Interviewer: How does a binder cover an exposed hydrophobic patch while satisfying the acidic side chains and backbone groups around it? That is the problem posed by this site on a four-helix bundle copper-binding protein from Pseudomonadota.

The target sequence is: MSPVAEIPGEHPVADMKRCIEDCLRCSRVCFSMAMNHCLEQGGPHVEPTHFRLMTICSDLCRLTADAMIANFILHEELCRACARVCEECAASCRDLDGMEECVDACEHCSKSCAAMLRR

The starting minibinder, 72 residues long, is: MPDFSKLSPKQAIRAALEVGEAQGGRIMHRAAQKVVNAKTREKRIKLLRNFVVASGLSPEEFRKIYDEAAKS

In silico complex, binder last:
């Protein structure tokens, strides 16, 4: 009997599919809200740090989803960055009126990406 | 921040495109197109002002773009 159980080296297919879906949704929601809601509202919605988070989060989530779809060997490193960026983006959006969909998408994506890192 | 409301529609469009080029990236270029495609002068100037803030351009970069647009 082994004194220490081995942690599995791969994730269930269903977990990866869910993460892909969450990243694609988050990418779309961040893009749409930045381009429409944020630019229309102005003020704190276009504060440069916030707006940059929105744009980076959108692009990173799309890249992370593509990396998982393509079975890129380093997709877990992208998931690690994506989980963190989504967490920051969700926090930035929580302070702003009308950003509830973005908060939800970013929170789900962050959790799904973080789950990809647990073995 | 200069008063973008003093720009003609052609000048405001030029300013938006220059801001998009200065920042680069897919989303910033799409934001510039929202300014270009605005249906009224009032909306174009509002969106341009918001876009310039969102861009985070330095005061120097911002002044240069405004001055060039105002010359066109």
């Amino acid at each position: 009997m082994s004194p220490v159980a081995e942690i599995p080296g791969e994730h269930p297919v269903a977990d990866m599919k869910r993460c892909i879906e969450d990243c694609l949704r988050c990418s779309r929601v961040c893009f749409s809200m930045a381009m429409n809601h944020c630019l229309e509202q102005g003020g704190p919605h276009v504060e440069p740090t916030h707006f940059r988070l929105m744009t980076i989060c959108s692009d990173l989530c799309r890249l992370t989803a593509d990396a998982m779809i393509a079975n890129f060997i380093l997709h877990e490193e992208l998931c690690r960055a994506c989980a963190r960026v989504c967490e920051e983006c969700a926090a930035s959006c929580r302070d702003l009126d009308g950003m509830e969909e973005c908060v939800d998408a970013c929170e789900h994506c962050s959790k799904s990406c973080a789950a990809m890192l647990r073995r | 921040m200069p008063d973008f409301s003093k720009l003609s529609p052609k000048q405001a469009i030029r300013a938006a495109l220059e801001v998009g080029e200065a920042q680069g990236g897919r989303i910033m270029h799409r934001a510039a197109q929202k300014v270009v495609n605005a249906k009224t002068r009032e909306k174009r100037i509002k969106l341009l002002r918001n876009f310039v803030v969102a861009s985070g351009l330095s005061p120097e970069e911002f002044r240069k773009i405004y001055d060039e647009a105002a010359k066109s």

Designer: All structures and outcomes here are computed, not measured. The binder's second helix covers the target's Phe31, Met35 and Phe51, while its third meets the target's Leu39 and Val46. Binder Arg26 and Lys43 form salt bridges with target Asp59 and Glu40, respectively. Each variant is compared with the parent sequence, meaning the best design so far.

Interviewer: Would I27H+K34R+V53K be a gain or a loss for predicted binding?

Designer: A large loss, with no reliable binding pose. In the parent sequence, Ile27 rests against target Phe31 and Thr55, Lys34 hydrogen-bonds to target Asn36, and Val53 meets target Val46. Putting charge into that valine contact may hurt, but the changes aren't separated.

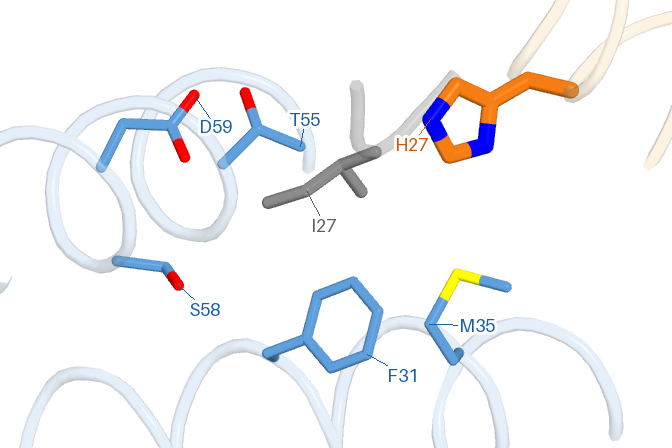
I27H is overlaid on the parent pose, with the old side chain gray, the new one orange, and target residues including Phe31, Thr55 and Asp59 blue. Throughout, dashed lines are the polar contacts of just the one model drawn; a bond that most other predictions lack is treated as absent in the text.

Interviewer: What does I27L+K34M+A54K do to binding?

Designer: It is predicted to weaken it greatly, and the binder's placement becomes uncertain. Binder Ala54 sits against target Val46 and Phe51, close enough for a backbone-to-backbone hydrogen bond with that valine. Lysine may not fit there, and methionine lacks the amine that lets binder Lys34 donate hydrogen bonds.

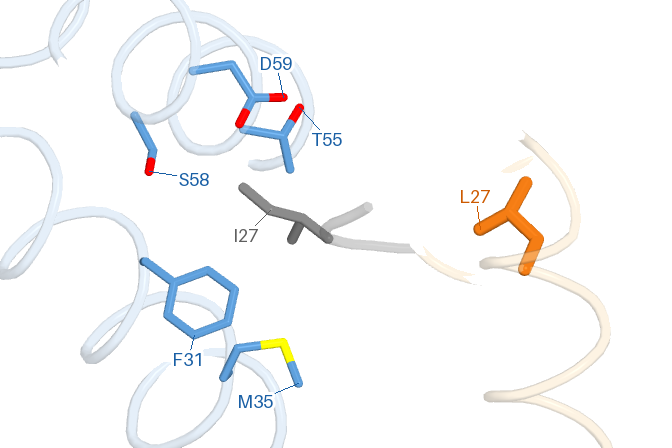
I27L is overlaid on the parent pose near target Phe31 and Thr55.

Interviewer: What does R26K+K34W+A54V do to affinity?

Designer: It sharply lowers predicted affinity, leaving no trustworthy new contacts. The changes touch the salt bridge to target Asp59, the hydrogen bond to target Asn36 and the close approach to target Val46. Even valine's branch may be too much at binder position 54.

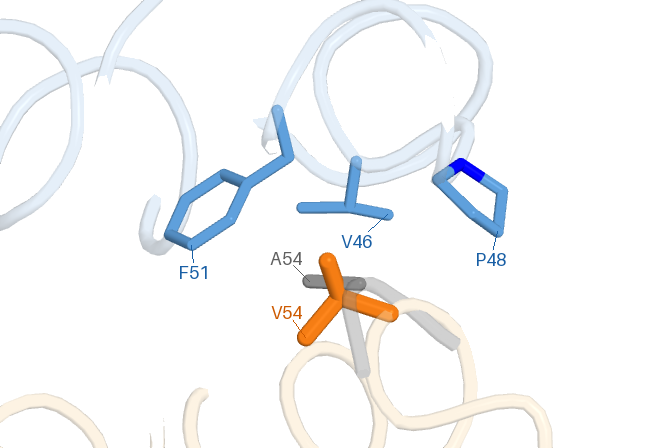
A54V is shown with target Val46, Pro48 and Phe51.

Interviewer: Does R30G+A54R+G56R give better affinity than the parent sequence has?

Designer: No, far poorer predicted affinity, with no settled pose. Glycine removes binder Arg30's side chain from target Phe31 and may loosen the helix. Arginines add bulk and charge at binder Ala54 and at Gly56, a loop residue that only grazes target Pro48.

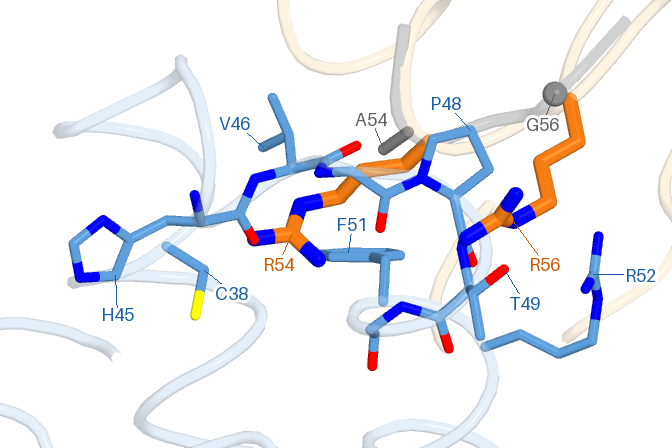
A54R+G56R is overlaid on the parent pose near target Val46, Pro48, Phe51 and Arg52.

Interviewer: Should I expect L47Y+N50T to boost binding?

Designer: No, expect a steep decline, and no dependable structure of the complex. Binder Leu47 lies against target Leu39 and Glu40, while binder Asn50 hydrogen-bonds to the backbone of that Leu39. Threonine may be too short to keep the bond, though the tyrosine could also contribute.

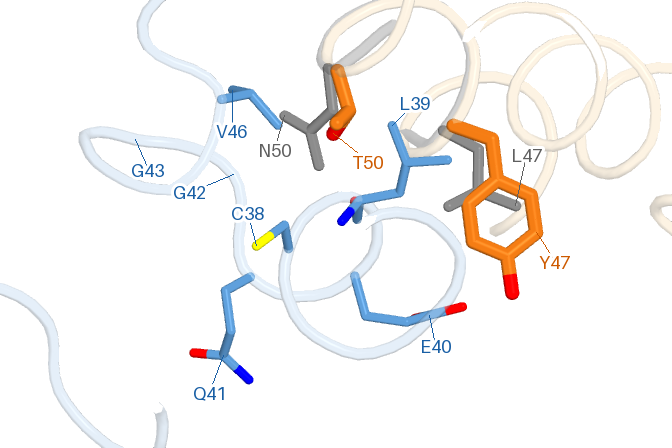
L47Y+N50T is overlaid on the parent pose near target Leu39, Glu40 and Val46.

Interviewer: Is the effect of I27T+L47I+V53M on affinity positive, negative or null?

Designer: Strongly negative in the prediction, with the pose unresolved. The original side chains offer nonpolar surface to target Phe31, Leu39 and Val46, respectively. Reshaping them together may spoil the fit of both binder helices.

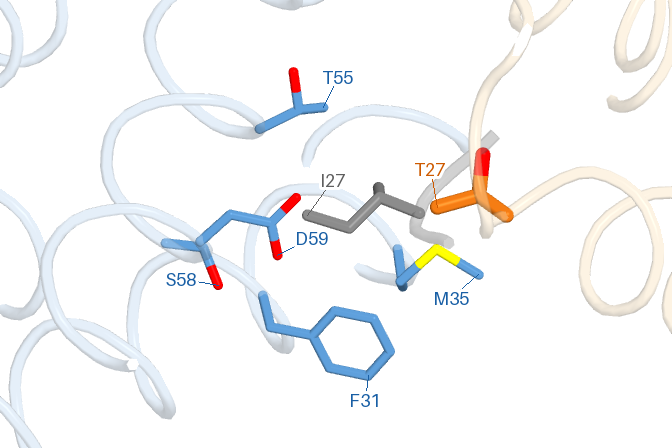
I27T is overlaid on the parent pose near target Phe31 and Thr55.

Interviewer: Would K34I+L47Y be a gain or a loss for binding?

Designer: A predicted loss. Binder Ile34 touches target Phe31 and Met35 but gives up the hydrogen bond to Asn36. At target Glu40, binder Tyr47 adds a hydrogen bond and Lys46 adds packing, while Lys43 loses its salt bridge. The new contacts apparently don't repay the lost ones.

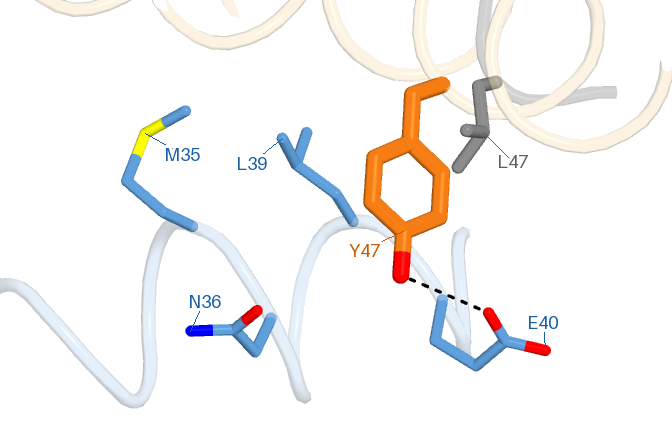
L47Y is shown with target Leu39 and Glu40.

Interviewer: What does I27H+K71S do to binding?

Designer: It greatly weakens modelled binding, and no reliable pose emerges. Histidine replaces a nonpolar contact with target Phe31 and Thr55, while binder Lys71, in the fourth helix, has no persistent target contact. The contacts don't reveal which change is responsible.

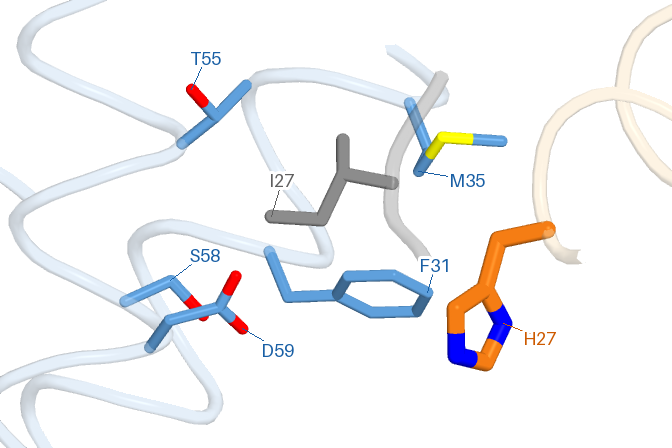
I27H is overlaid on the parent pose near target Phe31, Thr55 and Asp59.

Interviewer: What does I27H+K46H do to affinity?

Designer: It raises predicted affinity, and this becomes the parent sequence. Binder His27 keeps isoleucine's packing partners and adds hydrogen bonds to target Asp59 and the Thr55 backbone. Binder His46 retains the bond to target Glu40's backbone, and binder Lys34 shifts from target Met35 to Leu39. A polar ring plausibly suits this mixed surface, but I27H fares badly with other partners, so it can't take sole credit.

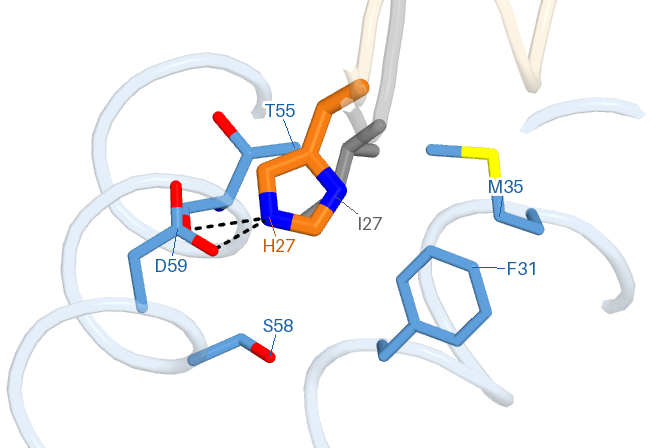
I27H is shown with target Phe31, Thr55 and Asp59.

Interviewer: Does K34M+L47Y give better affinity than this parent sequence?

Designer: No, poorer computed affinity. Binder Met34 still meets target Leu39 but loses the hydrogen bond to Asn36. Binder Tyr47 gains a bond to target Glu40, and binder His27 reaches target Met35. As with K34I+L47Y, the missing Asn36 bond may matter, though both variants also carry the tyrosine.

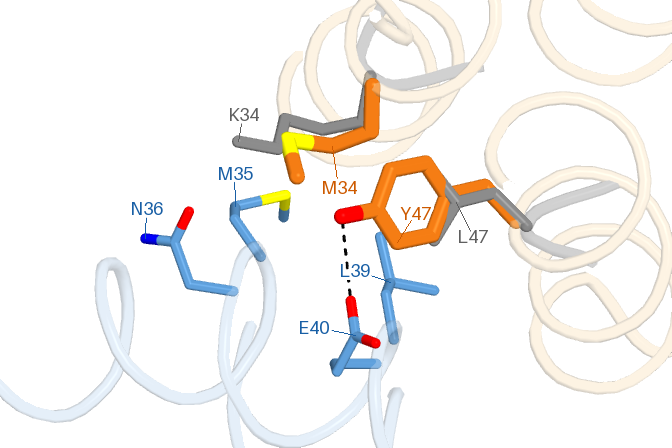
K34M+L47Y is shown with target Asn36, Leu39 and Glu40.

Interviewer: Should I expect A31V+N50Y to boost binding?

Designer: No, expect a large decline, with no clear placement on the target. Binder Ala31 faces target Met35, and binder Asn50 lies against target Gly42 and Val46 while bonding to the Leu39 backbone. Larger side chains may push the surfaces apart.

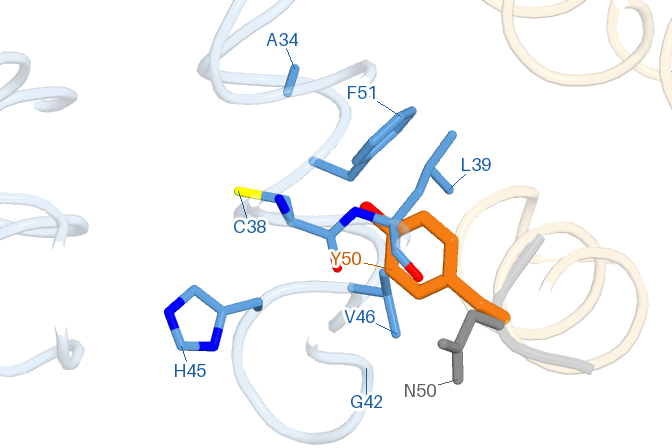
N50Y is overlaid on the parent pose near target Leu39, Gly42 and Val46.

Interviewer: Is the predicted effect of K34S+N50W+A54M on affinity positive, negative or null?

Designer: Strongly negative, and the new contacts can't be trusted. The original residues hydrogen-bond to target Asn36 and the backbones of Leu39 and Val46. Serine may fall short of its partner, while tryptophan and methionine may crowd theirs.

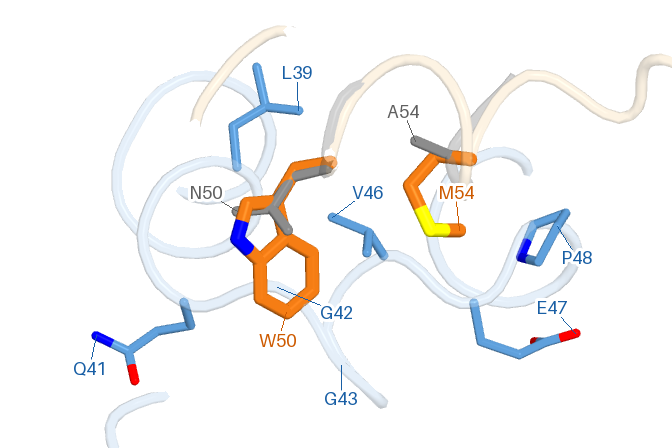
N50W+A54M is overlaid on the parent pose near target Leu39, Gly42 and Val46.

Interviewer: Would F4L+H27F be a gain or a loss for binding?

Designer: A predicted gain, and both changes carry forward. Binder Phe27 gives up histidine's hydrogen bonds but covers target Met35 and Ser58 as well as Phe31, Thr55 and Asp59. Binder Arg26 also gains contact with target Phe31. Broader packing may offset the lost bonds, although F4L, in a loop without steady target contact, could act indirectly.

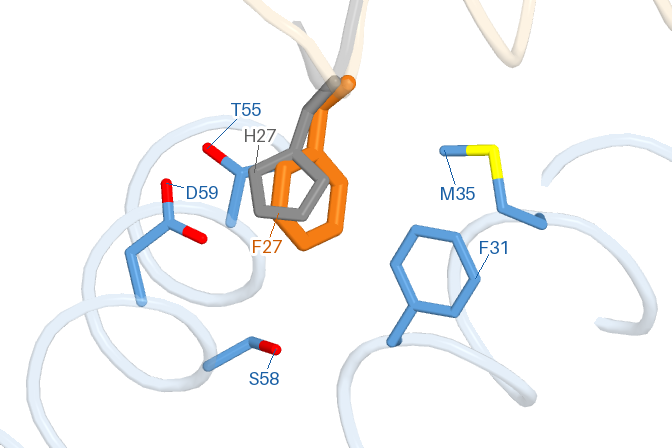
H27F is shown with target Phe31, Met35, Thr55, Ser58 and Asp59.

Interviewer: What does F27I+A54Y do to binding?

Designer: It weakens predicted binding severely, leaving the pose uncertain. Isoleucine removes the broad ring at binder position 27, but the starting design docks with isoleucine there. That makes crowding by binder Tyr54, beside target Val46 and Phe51, the likelier cause.

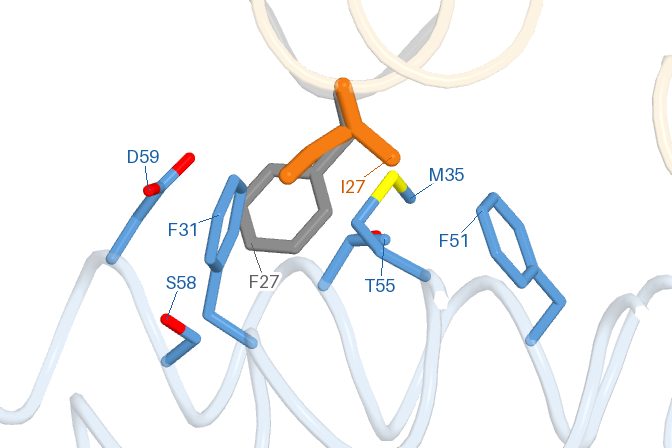
F27I is shown with target Phe31, Met35 and Thr55.

Interviewer: What does A31V+G56V do to affinity?

Designer: It lowers computed affinity greatly. Binder Val31 reaches target Leu39 and Phe51 in addition to Met35, while binder position 56 brushes target Arg52 instead of Pro48. Binder Arg26 loses contact with target Phe31. These contacts hardly explain so large a drop; crowding or strain from replacing a loop glycine might.

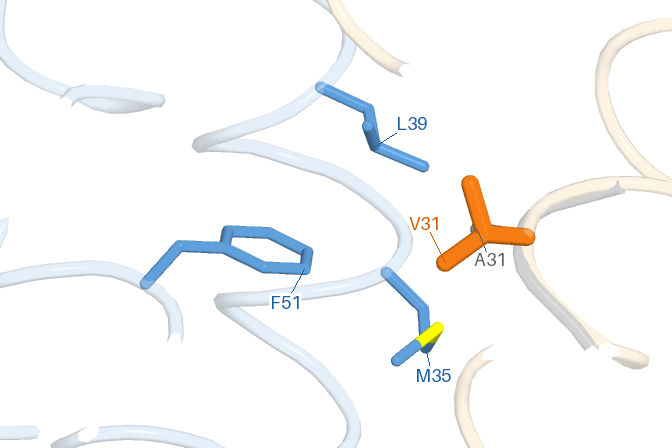
A31V is shown with target Met35, Leu39 and Phe51.

Interviewer: Does F27L+K43N give better affinity than the parent sequence?

Designer: No, poorer predicted affinity. Binder Leu27 misses target Met35 and Ser58, binder Asn43 loses the salt bridge to target Glu40, and binder Arg26 leaves target Phe31. Reduced packing and lost charge pairing could both contribute.

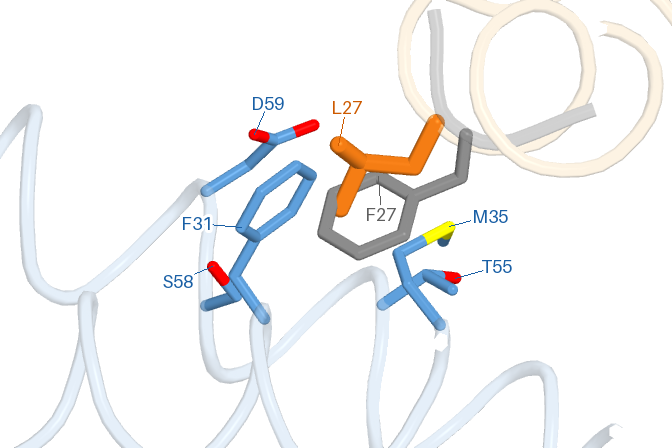
F27L is shown with target Phe31, Met35 and Ser58.

Interviewer: Should I expect F27H+R30A+R41H to boost binding?

Designer: Yes, a boost is predicted, and these changes are kept. Binder His27 loses target Ser58 but keeps Met35 and restores hydrogen bonds to Asp59 and the Thr55 backbone. Binder Ala30 keeps arginine's contact with target Phe31 and adds Met35, though binder Arg26 leaves Phe31. Binder position 41 has no steady target contact before or after. Alanine may let the helix settle closer, but no change is isolated.

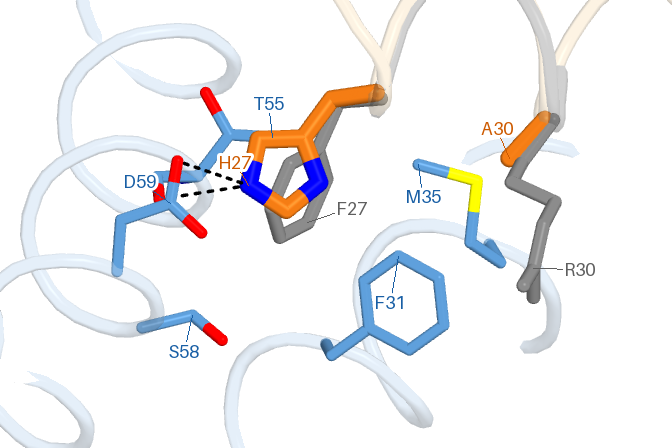
F27H+R30A is shown with target Phe31, Met35, Thr55 and Asp59.

Interviewer: Which design is best overall?

Designer: That last variant, which differs from the start by F4L+I27H+R30A+R41H+K46H and is predicted to bind far better.

Its sequence is: MPDLSKLSPKQAIRAALEVGEAQGGRHMHAAAQKVVNAKTHEKRIHLLRNFVVASGLSPEEFRKIYDEAAKS

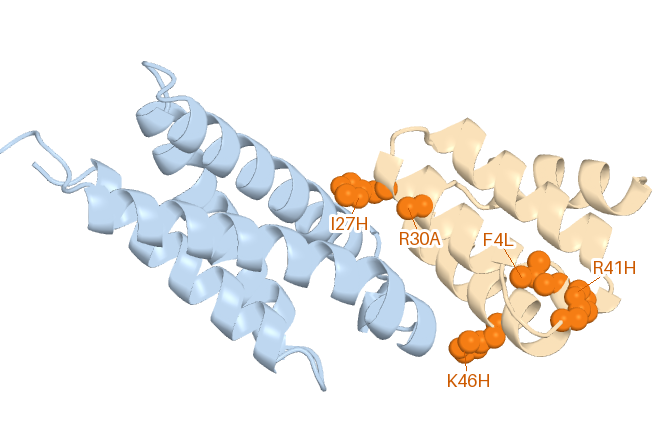
The final complex shows the target in pale blue and the binder in pale orange, with side chains that differ from the start as orange spheres.

Interviewer: What does this target want from a binder?

Designer: The predictions favor close packing edged with polar contacts. On the binder's second helix, they favor a ring at position 27 over target Phe31 and Thr55. Phenylalanine serves, but the best combination has histidine, which also hydrogen-bonds, alongside small Ala30 and Ala31 against target Met35. Binder Met28 covers target Phe51, binder Arg26 pairs with target Asp59, and binder Lys34 bonds to target Asn36.

On the third helix, the favored design surrounds target Glu40 with Lys43's positive charge and His46's hydrogen bond to its backbone. Nonpolar Leu47 and Val53 cover target Leu39 and Val46, while compact Asn50 and Ala54 bond to the backbones of those same target residues.

The predictions argue against adding bulk at binder positions 31, 50, 54 and 56, or giving up the polar contacts of Lys34, Lys43 and Asn50. Because every variant combines changes, these preferences are inferences, and extra contacts alone don't ensure better predicted binding.